A binder for this site had to cover a chemically mixed surface, where small nonpolar patches lay among long, flexible, charged side chains. Burying nonpolar atoms is generally favorable, but taking a polar group out of water is costly unless it finds a new partner. The target was a C_GCAxxG_C_C family protein from Feifania hominis, possibly a single domain of it, and the binder was a 94-residue helical minibinder. Every structure and binding effect described here was inferred by computation, and none was observed in an experiment.

Target sequence: MSAREQRALALFGEGYSCAQAVMGAFADDLPLERSALLRMTSSMGAGMGRLREVCGAVTSMLLIDGLRHGPDSPDPDRKAAQYARVQALCKRFEAQFGSIICRELLGRAGAEPPTPEKRDSHYYSSRPCARLVAGAVRILEENWEESK

Starting binder sequence: DLMREFRRALRAEGASEDEQEQFMAALIMLGMAEDEEEFLEAAQRLHNAIRLIRGRRESIRELTEEEKEELLRARRRISDPDELARAVIEILDQ

The binder's second helix lay across the target's Gln6, Ala10, Gly13 and Tyr124. Around it, the binder's Glu21 formed a salt bridge with the target's Arg7, and its Glu34 and Glu38 did so with the target's Arg131. Each candidate was compared with the baseline, the best design up to that point.

The first candidate, Glu34Gln, left predicted binding about the same. This binder loop residue lost its salt bridge to the target's Arg131 but still rested against it, while binder Ile28 and Pro81 gained contacts with target Leu9 and Ser125. The charge seemed dispensable, and the baseline stayed.

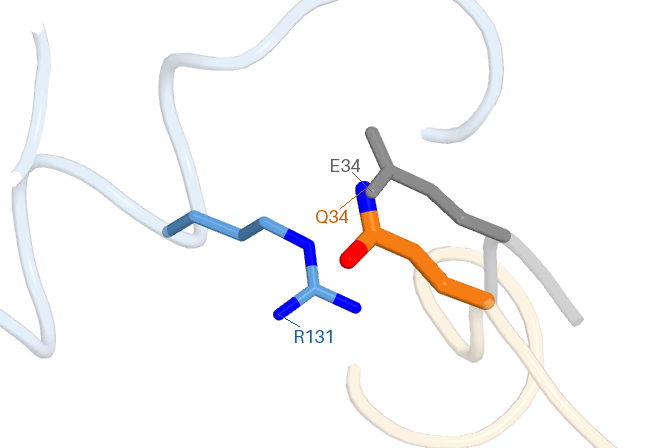
Glu34Gln is shown beside the target's Arg131, with the old side chain in gray, the new one in orange and target residues in blue. Dashes in these pictures mark polar contacts in a single prediction; the discussion ignores those that don't recur across predictions.

Gln22Arg was neither a better nor a poorer predicted binder, and was set aside. Both side chains only grazed the target's Gln6 from the second helix, so the added charge probably had little to act on.

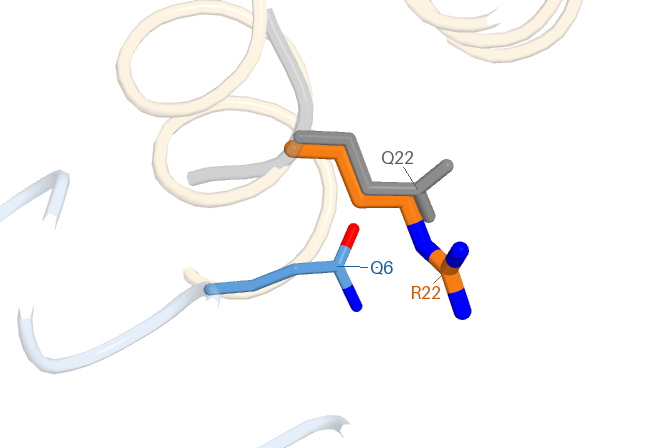
Gln22Arg is shown with the target's Gln6.

Glu38Ala, in the third helix, also made little difference to predicted binding and was not kept. Alanine gave up the salt bridge to the target's Arg131, while binder Gln22 and Pro81 settled against target Gln6 and Ser125. Exposed ion pairs often contribute little, because water competes for both partners.

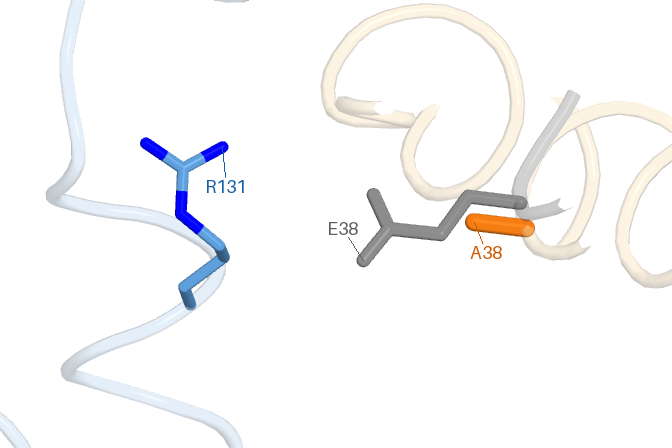
Glu38Ala is shown with the target's Arg131.

Ile28Val was predicted to strengthen binding. Isoleucine had reached from the second helix to the target's Gly13 and Tyr124, whereas valine, one carbon smaller, lay against Leu9. The binder's Glu21 also gained a hydrogen bond to the target's Gln6, and Gln22 packed against that same residue. Trimming the side chain may have let the helix seat more closely. This candidate became the baseline.

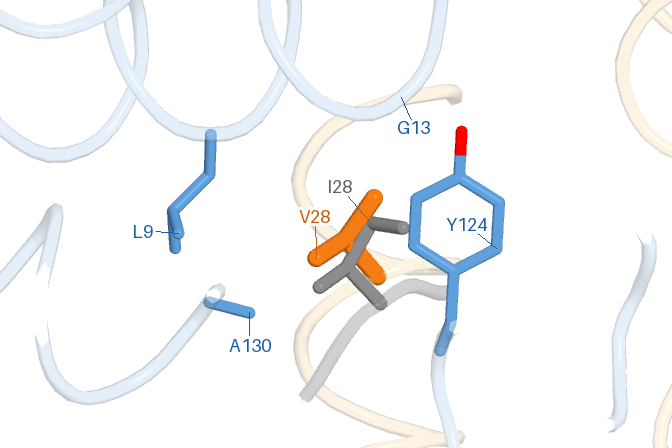
Ile28Val is shown among the target's Leu9, Gly13, Tyr124 and Ala130.

Ala33Asp gave a poorer predicted binder and was dropped. The loop alanine had only brushed the target's Arg131, and aspartate made no lasting contact despite its complementary charge. So small a contact change did not explain the result.

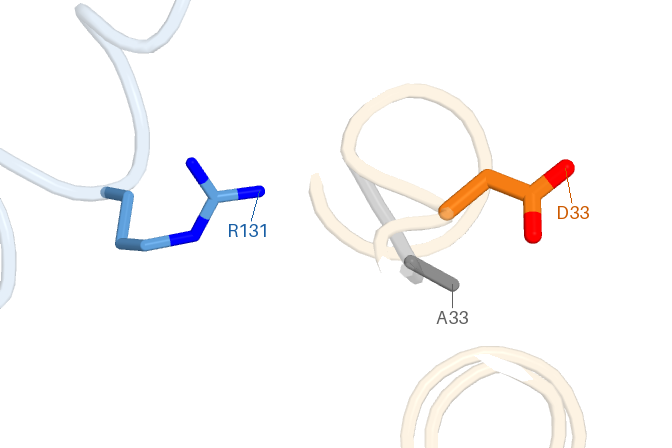
Ala33Asp is shown near the target's Arg131.

Together, Met29Asp, Gly31Ala and Glu38Val were predicted to weaken binding greatly, and no reliable complex emerged. In the baseline, Met29 had packed against the target's Met1, Gly31 had skimmed Tyr124 and Ser125, and Glu38 had paired with Arg131. A charge in place of nonpolar methionine was a plausible cause, although the edits could not be separated.

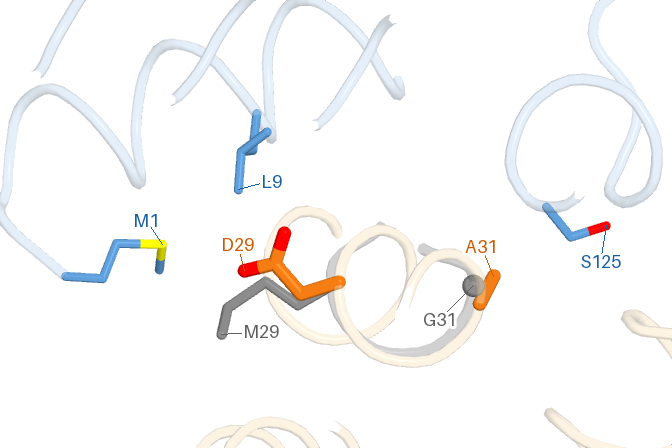
Met29Asp and Gly31Ala are laid onto the earlier design's pose, with the target's Met1, Leu9 and Ser125.

The candidate combining Gln22Met, Val28Ala and Glu38Leu was a far poorer predicted binder, with no trustworthy placement on the target. The original residues had met the target's Gln6, Leu9 and Arg131, respectively. Alanine may have been too small to cover Leu9, but it was never tried alone.

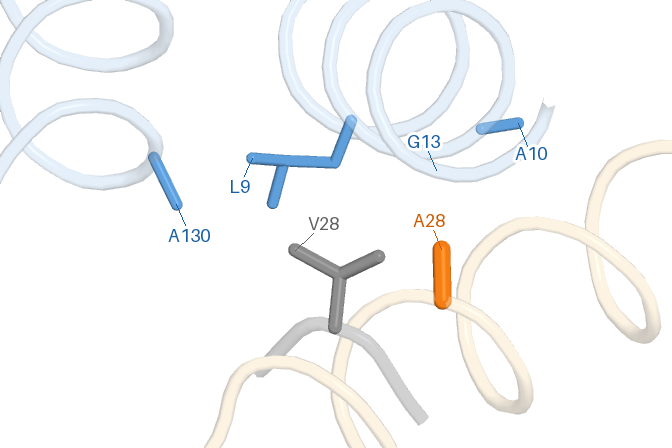
Val28Ala is shown with the target's Leu9, Ala10, Gly13 and Ala130.

Met29Trp was predicted to weaken binding. The second-helix methionine had touched the target's Met1, while tryptophan lay against Leu9, and binder Glu21 lost its hydrogen bond to target Gln6. The broad, rigid ring may have nudged the helix out of position. The baseline kept its methionine.

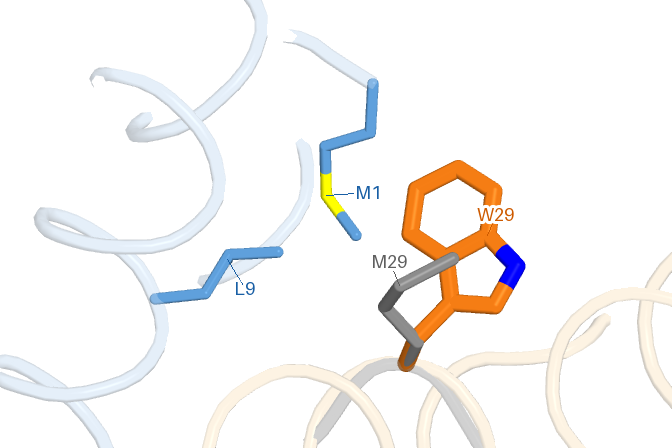
Met29Trp is shown with the target's Met1 and Leu9.

With Glu21Phe, the design became a much poorer predicted binder. Phenylalanine still packed on the target's Arg7 and Ala10, but could supply neither the hydrogen bond to Gln6 nor the salt bridge to Arg7. Binder Gln22 and Arg45 also lost their packing on target Gln6 and Met1. Nonpolar contact apparently could not replace glutamate's polar interactions, and the edit was discarded.

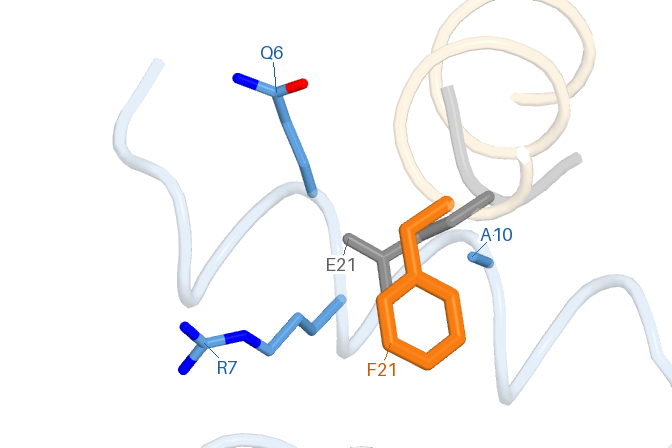
Glu21Phe is shown with the target's Gln6, Arg7 and Ala10.

Ala25Ile, Glu34Asp and Arg45Ala were jointly predicted to weaken binding sharply, leaving the binder's position uncertain. Ala25 had fitted against the target's Gln6 and Ala10, Glu34 had paired with Arg131, and Arg45 had reached Met1 from the third helix. Crowding by isoleucine or loss of the Met1 contact could each have contributed. None of these edits was kept.

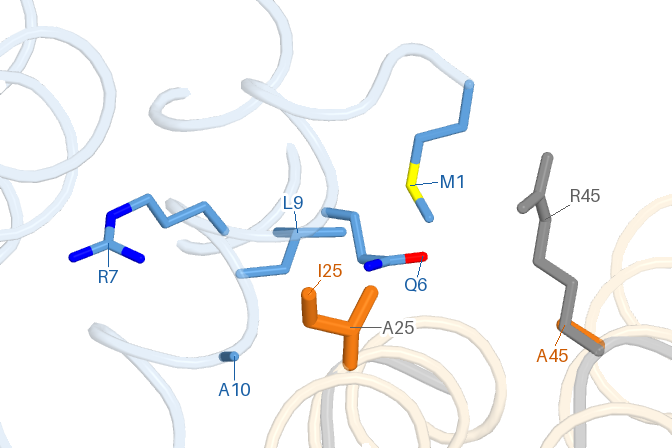
Ala25Ile and Arg45Ala are laid onto the earlier design's pose, with the target's Met1, Gln6, Arg7, Leu9 and Ala10.

Glu21Gln with Ala25Lys and Glu38Asn produced a far poorer predicted binder, again without a dependable complex. The edits removed acids that had paired with the target's Arg7 and Arg131, and put a long cation where alanine had met Gln6 and Ala10. Both repulsion and crowding were possible, and no single edit could be blamed.

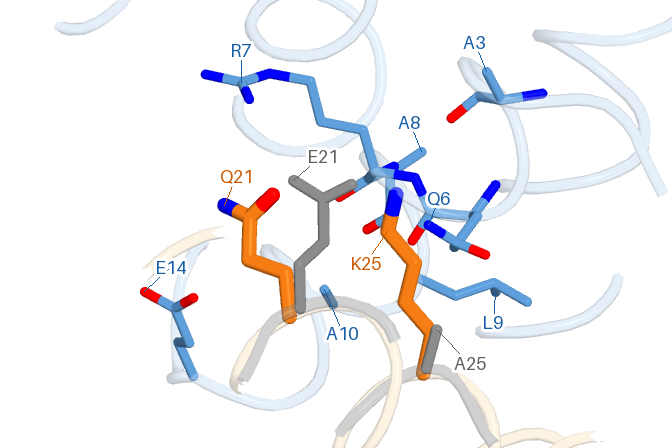
Glu21Gln and Ala25Lys are laid onto the earlier design's pose, with target residues including Gln6, Arg7 and Ala10.

Glu34Arg left predicted binding essentially unchanged, so the baseline stood. Arginine still packed against the target's Arg131, although a pair of like charges had replaced the salt bridge. Tolerance of a full charge reversal suggested that this loop position depended little on electrostatics.

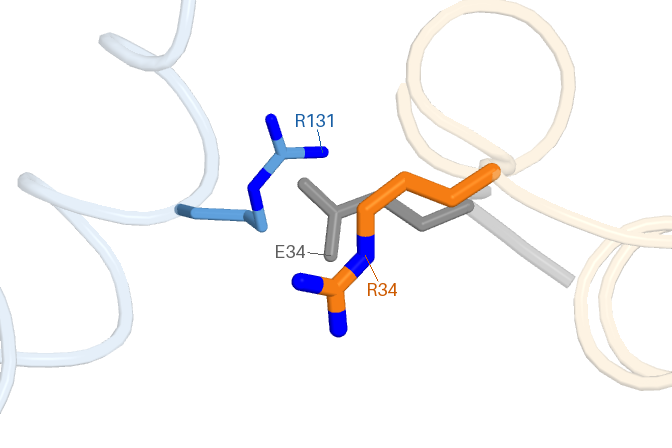
Glu34Arg is shown beside the target's Arg131.

The candidate carrying Arg8Gln, Gln22Arg and Gly31Leu was a far better predicted binder. Binder position 8, in the first helix, made no lasting target contact before or after, and Arg22 only grazed the target's Gln6, where glutamine had packed. At position 31, glycine had skimmed the target's Tyr124 and Ser125, whereas leucine packed against Ser121 and Tyr124.

Leucine offers nonpolar surface to an aromatic ring and favors a helix more than glycine does. It was therefore the likeliest source of the gain, especially as Gln22Arg had been neutral earlier, but no candidate isolated it. All three edits entered the new baseline, in which Glu21 kept its hydrogen bond to the target's Gln6 but no longer formed the salt bridge to Arg7.

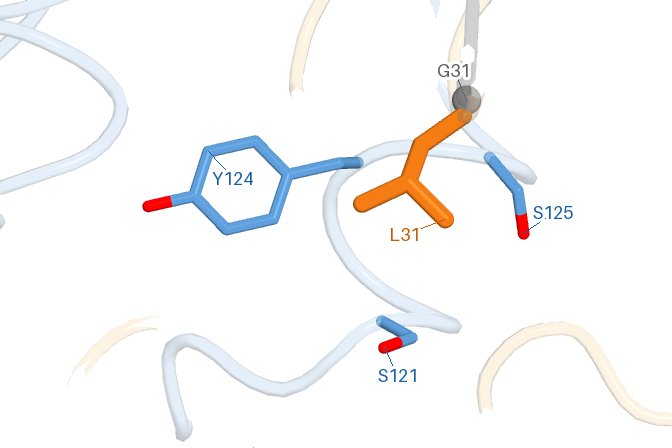
Gly31Leu is shown with the target's Ser121, Tyr124 and Ser125.

Leu2Lys, Glu21Asp and Val28Ile together were predicted to weaken binding greatly and were not adopted. Lysine, like leucine, hardly reached the target's Ser121. Aspartate formed a salt bridge to Arg7 but lost the hydrogen bond to Gln6, and isoleucine only brushed Leu9, Gly13 and Ala130. Binder Ala25 traded target Ala10 for Leu9, and binder Arg4 gained a hydrogen bond to the backbone of target Glu14. The pattern suggested a shifted helix, without showing which edit was responsible.

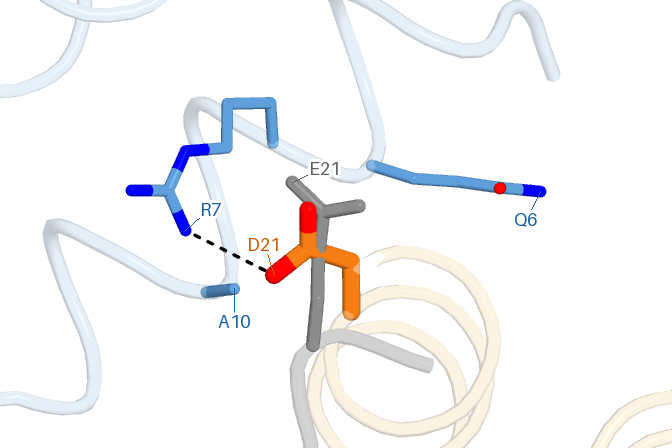
Glu21Asp is shown with the target's Gln6, Arg7 and Ala10.

Tried on this baseline, Glu34Gln made no appreciable difference to predicted binding. As before, glutamine kept the packing against the target's Arg131 without the salt bridge. Glutamate stayed in the design.

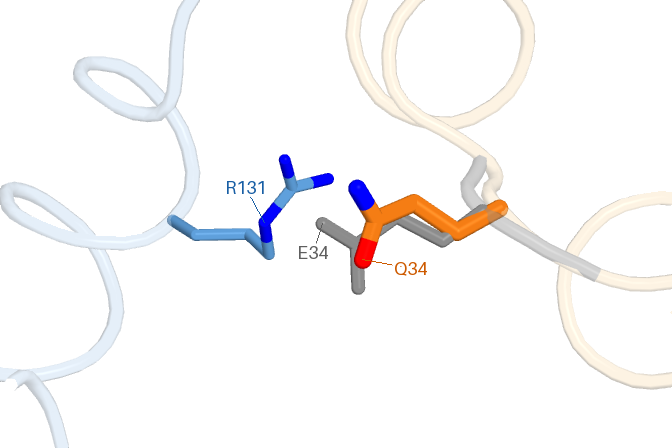
Glu34Gln is shown against the target's Arg131.

Glu21Tyr was a much poorer predicted binder and was rejected. The ring packed on the target's Arg7 and Ala10, but its hydroxyl did not take over the hydrogen bond to Gln6. Binder Ala25 and Arg45 also came away from target Ala10 and Met1. A polar group evidently needed the proper geometry to be useful here.

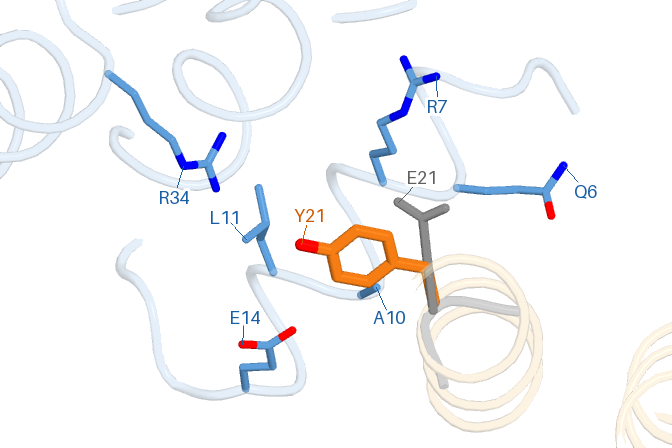
Glu21Tyr is shown with target residues including Gln6, Arg7, Ala10 and Glu14.

Combining Glu21Phe, Glu38Asp and Arg45Lys was predicted to weaken binding severely. Phenylalanine lay on the target's Ala10 and Glu14 with no bond to Gln6, aspartate lost the pairing with Arg131, and lysine met Gln6 instead of Met1. New contacts from binder Arg7 to the backbone of target Gly13, and from binder Met32 to target Leu9, did not compensate. Glu21Phe, costly alone on an earlier baseline, was the leading suspect.

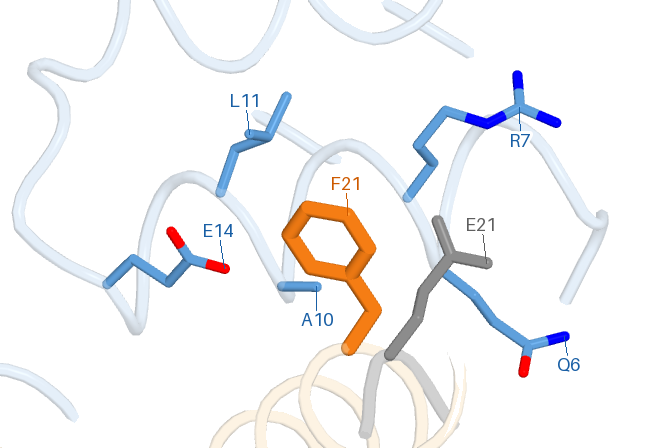
Glu21Phe is shown with the target's Gln6, Arg7, Ala10, Leu11 and Glu14.

On its own, Glu21Asp gave a far poorer predicted binder. Both Asp21 and the binder's Glu17 formed salt bridges with the target's Arg7, yet the hydrogen bond to Gln6 vanished and binder Ala25 moved from target Ala10 to Leu9. Aspartate is one methylene shorter than glutamate, so reach apparently mattered beyond charge. This edit could have accounted for the loss in the earlier combination containing it.

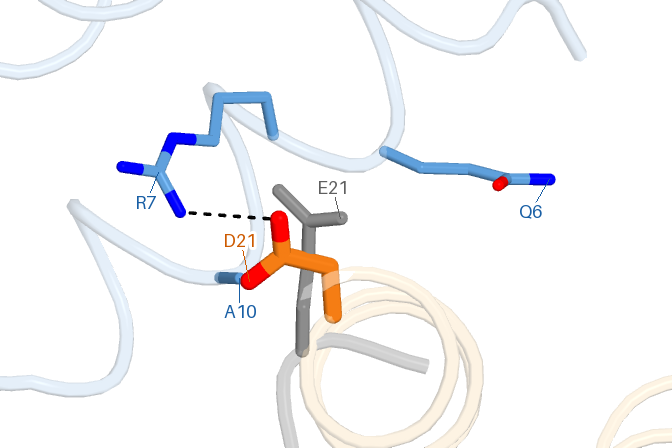
The single edit Glu21Asp is shown with the target's Gln6, Arg7 and Ala10.

The best design overall carried Arg8Gln, Gln22Arg, Ile28Val and Gly31Leu. It was a far better predicted binder than the starting design, with a confidently modelled interface.

Final binder sequence: DLMREFRQALRAEGASEDEQERFMAALVMLLMAEDEEEFLEAAQRLHNAIRLIRGRRESIRELTEEEKEELLRARRRISDPDELARAVIEILDQ

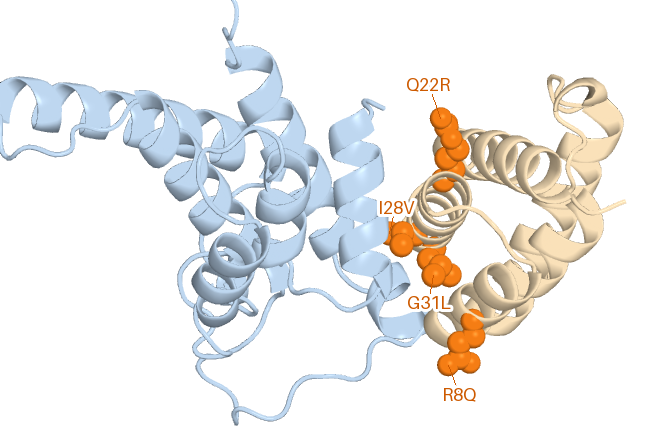
The whole final complex is shown with the target in pale blue, the binder in pale orange and the side chains that differ from the start as orange spheres.

Against this target, the predictions favored a closely fitted second helix. Binder position 21 called for glutamate, which hydrogen bonded to the target's Gln6 while packing on Arg7 and Ala10. Position 28 favored compact valine against the target's Leu9, and position 29 favored flexible methionine over tryptophan beside Met1 and Leu9. Leucine at 31, against the target's Ser121 and Tyr124, and a small alanine at 25, against Gln6 and Ala10, also appeared suitable, though that evidence came only from combined edits.

The predictions argued against aromatic rings or a shorter acid at binder position 21, and against aspartate at 33. They tolerated arginine at 22 and the loss of either salt bridge to the target's Arg131, from position 34 or 38, one at a time. Overall, they favored nonpolar side chains sized to the surface and a well-placed glutamate over additional ion pairs.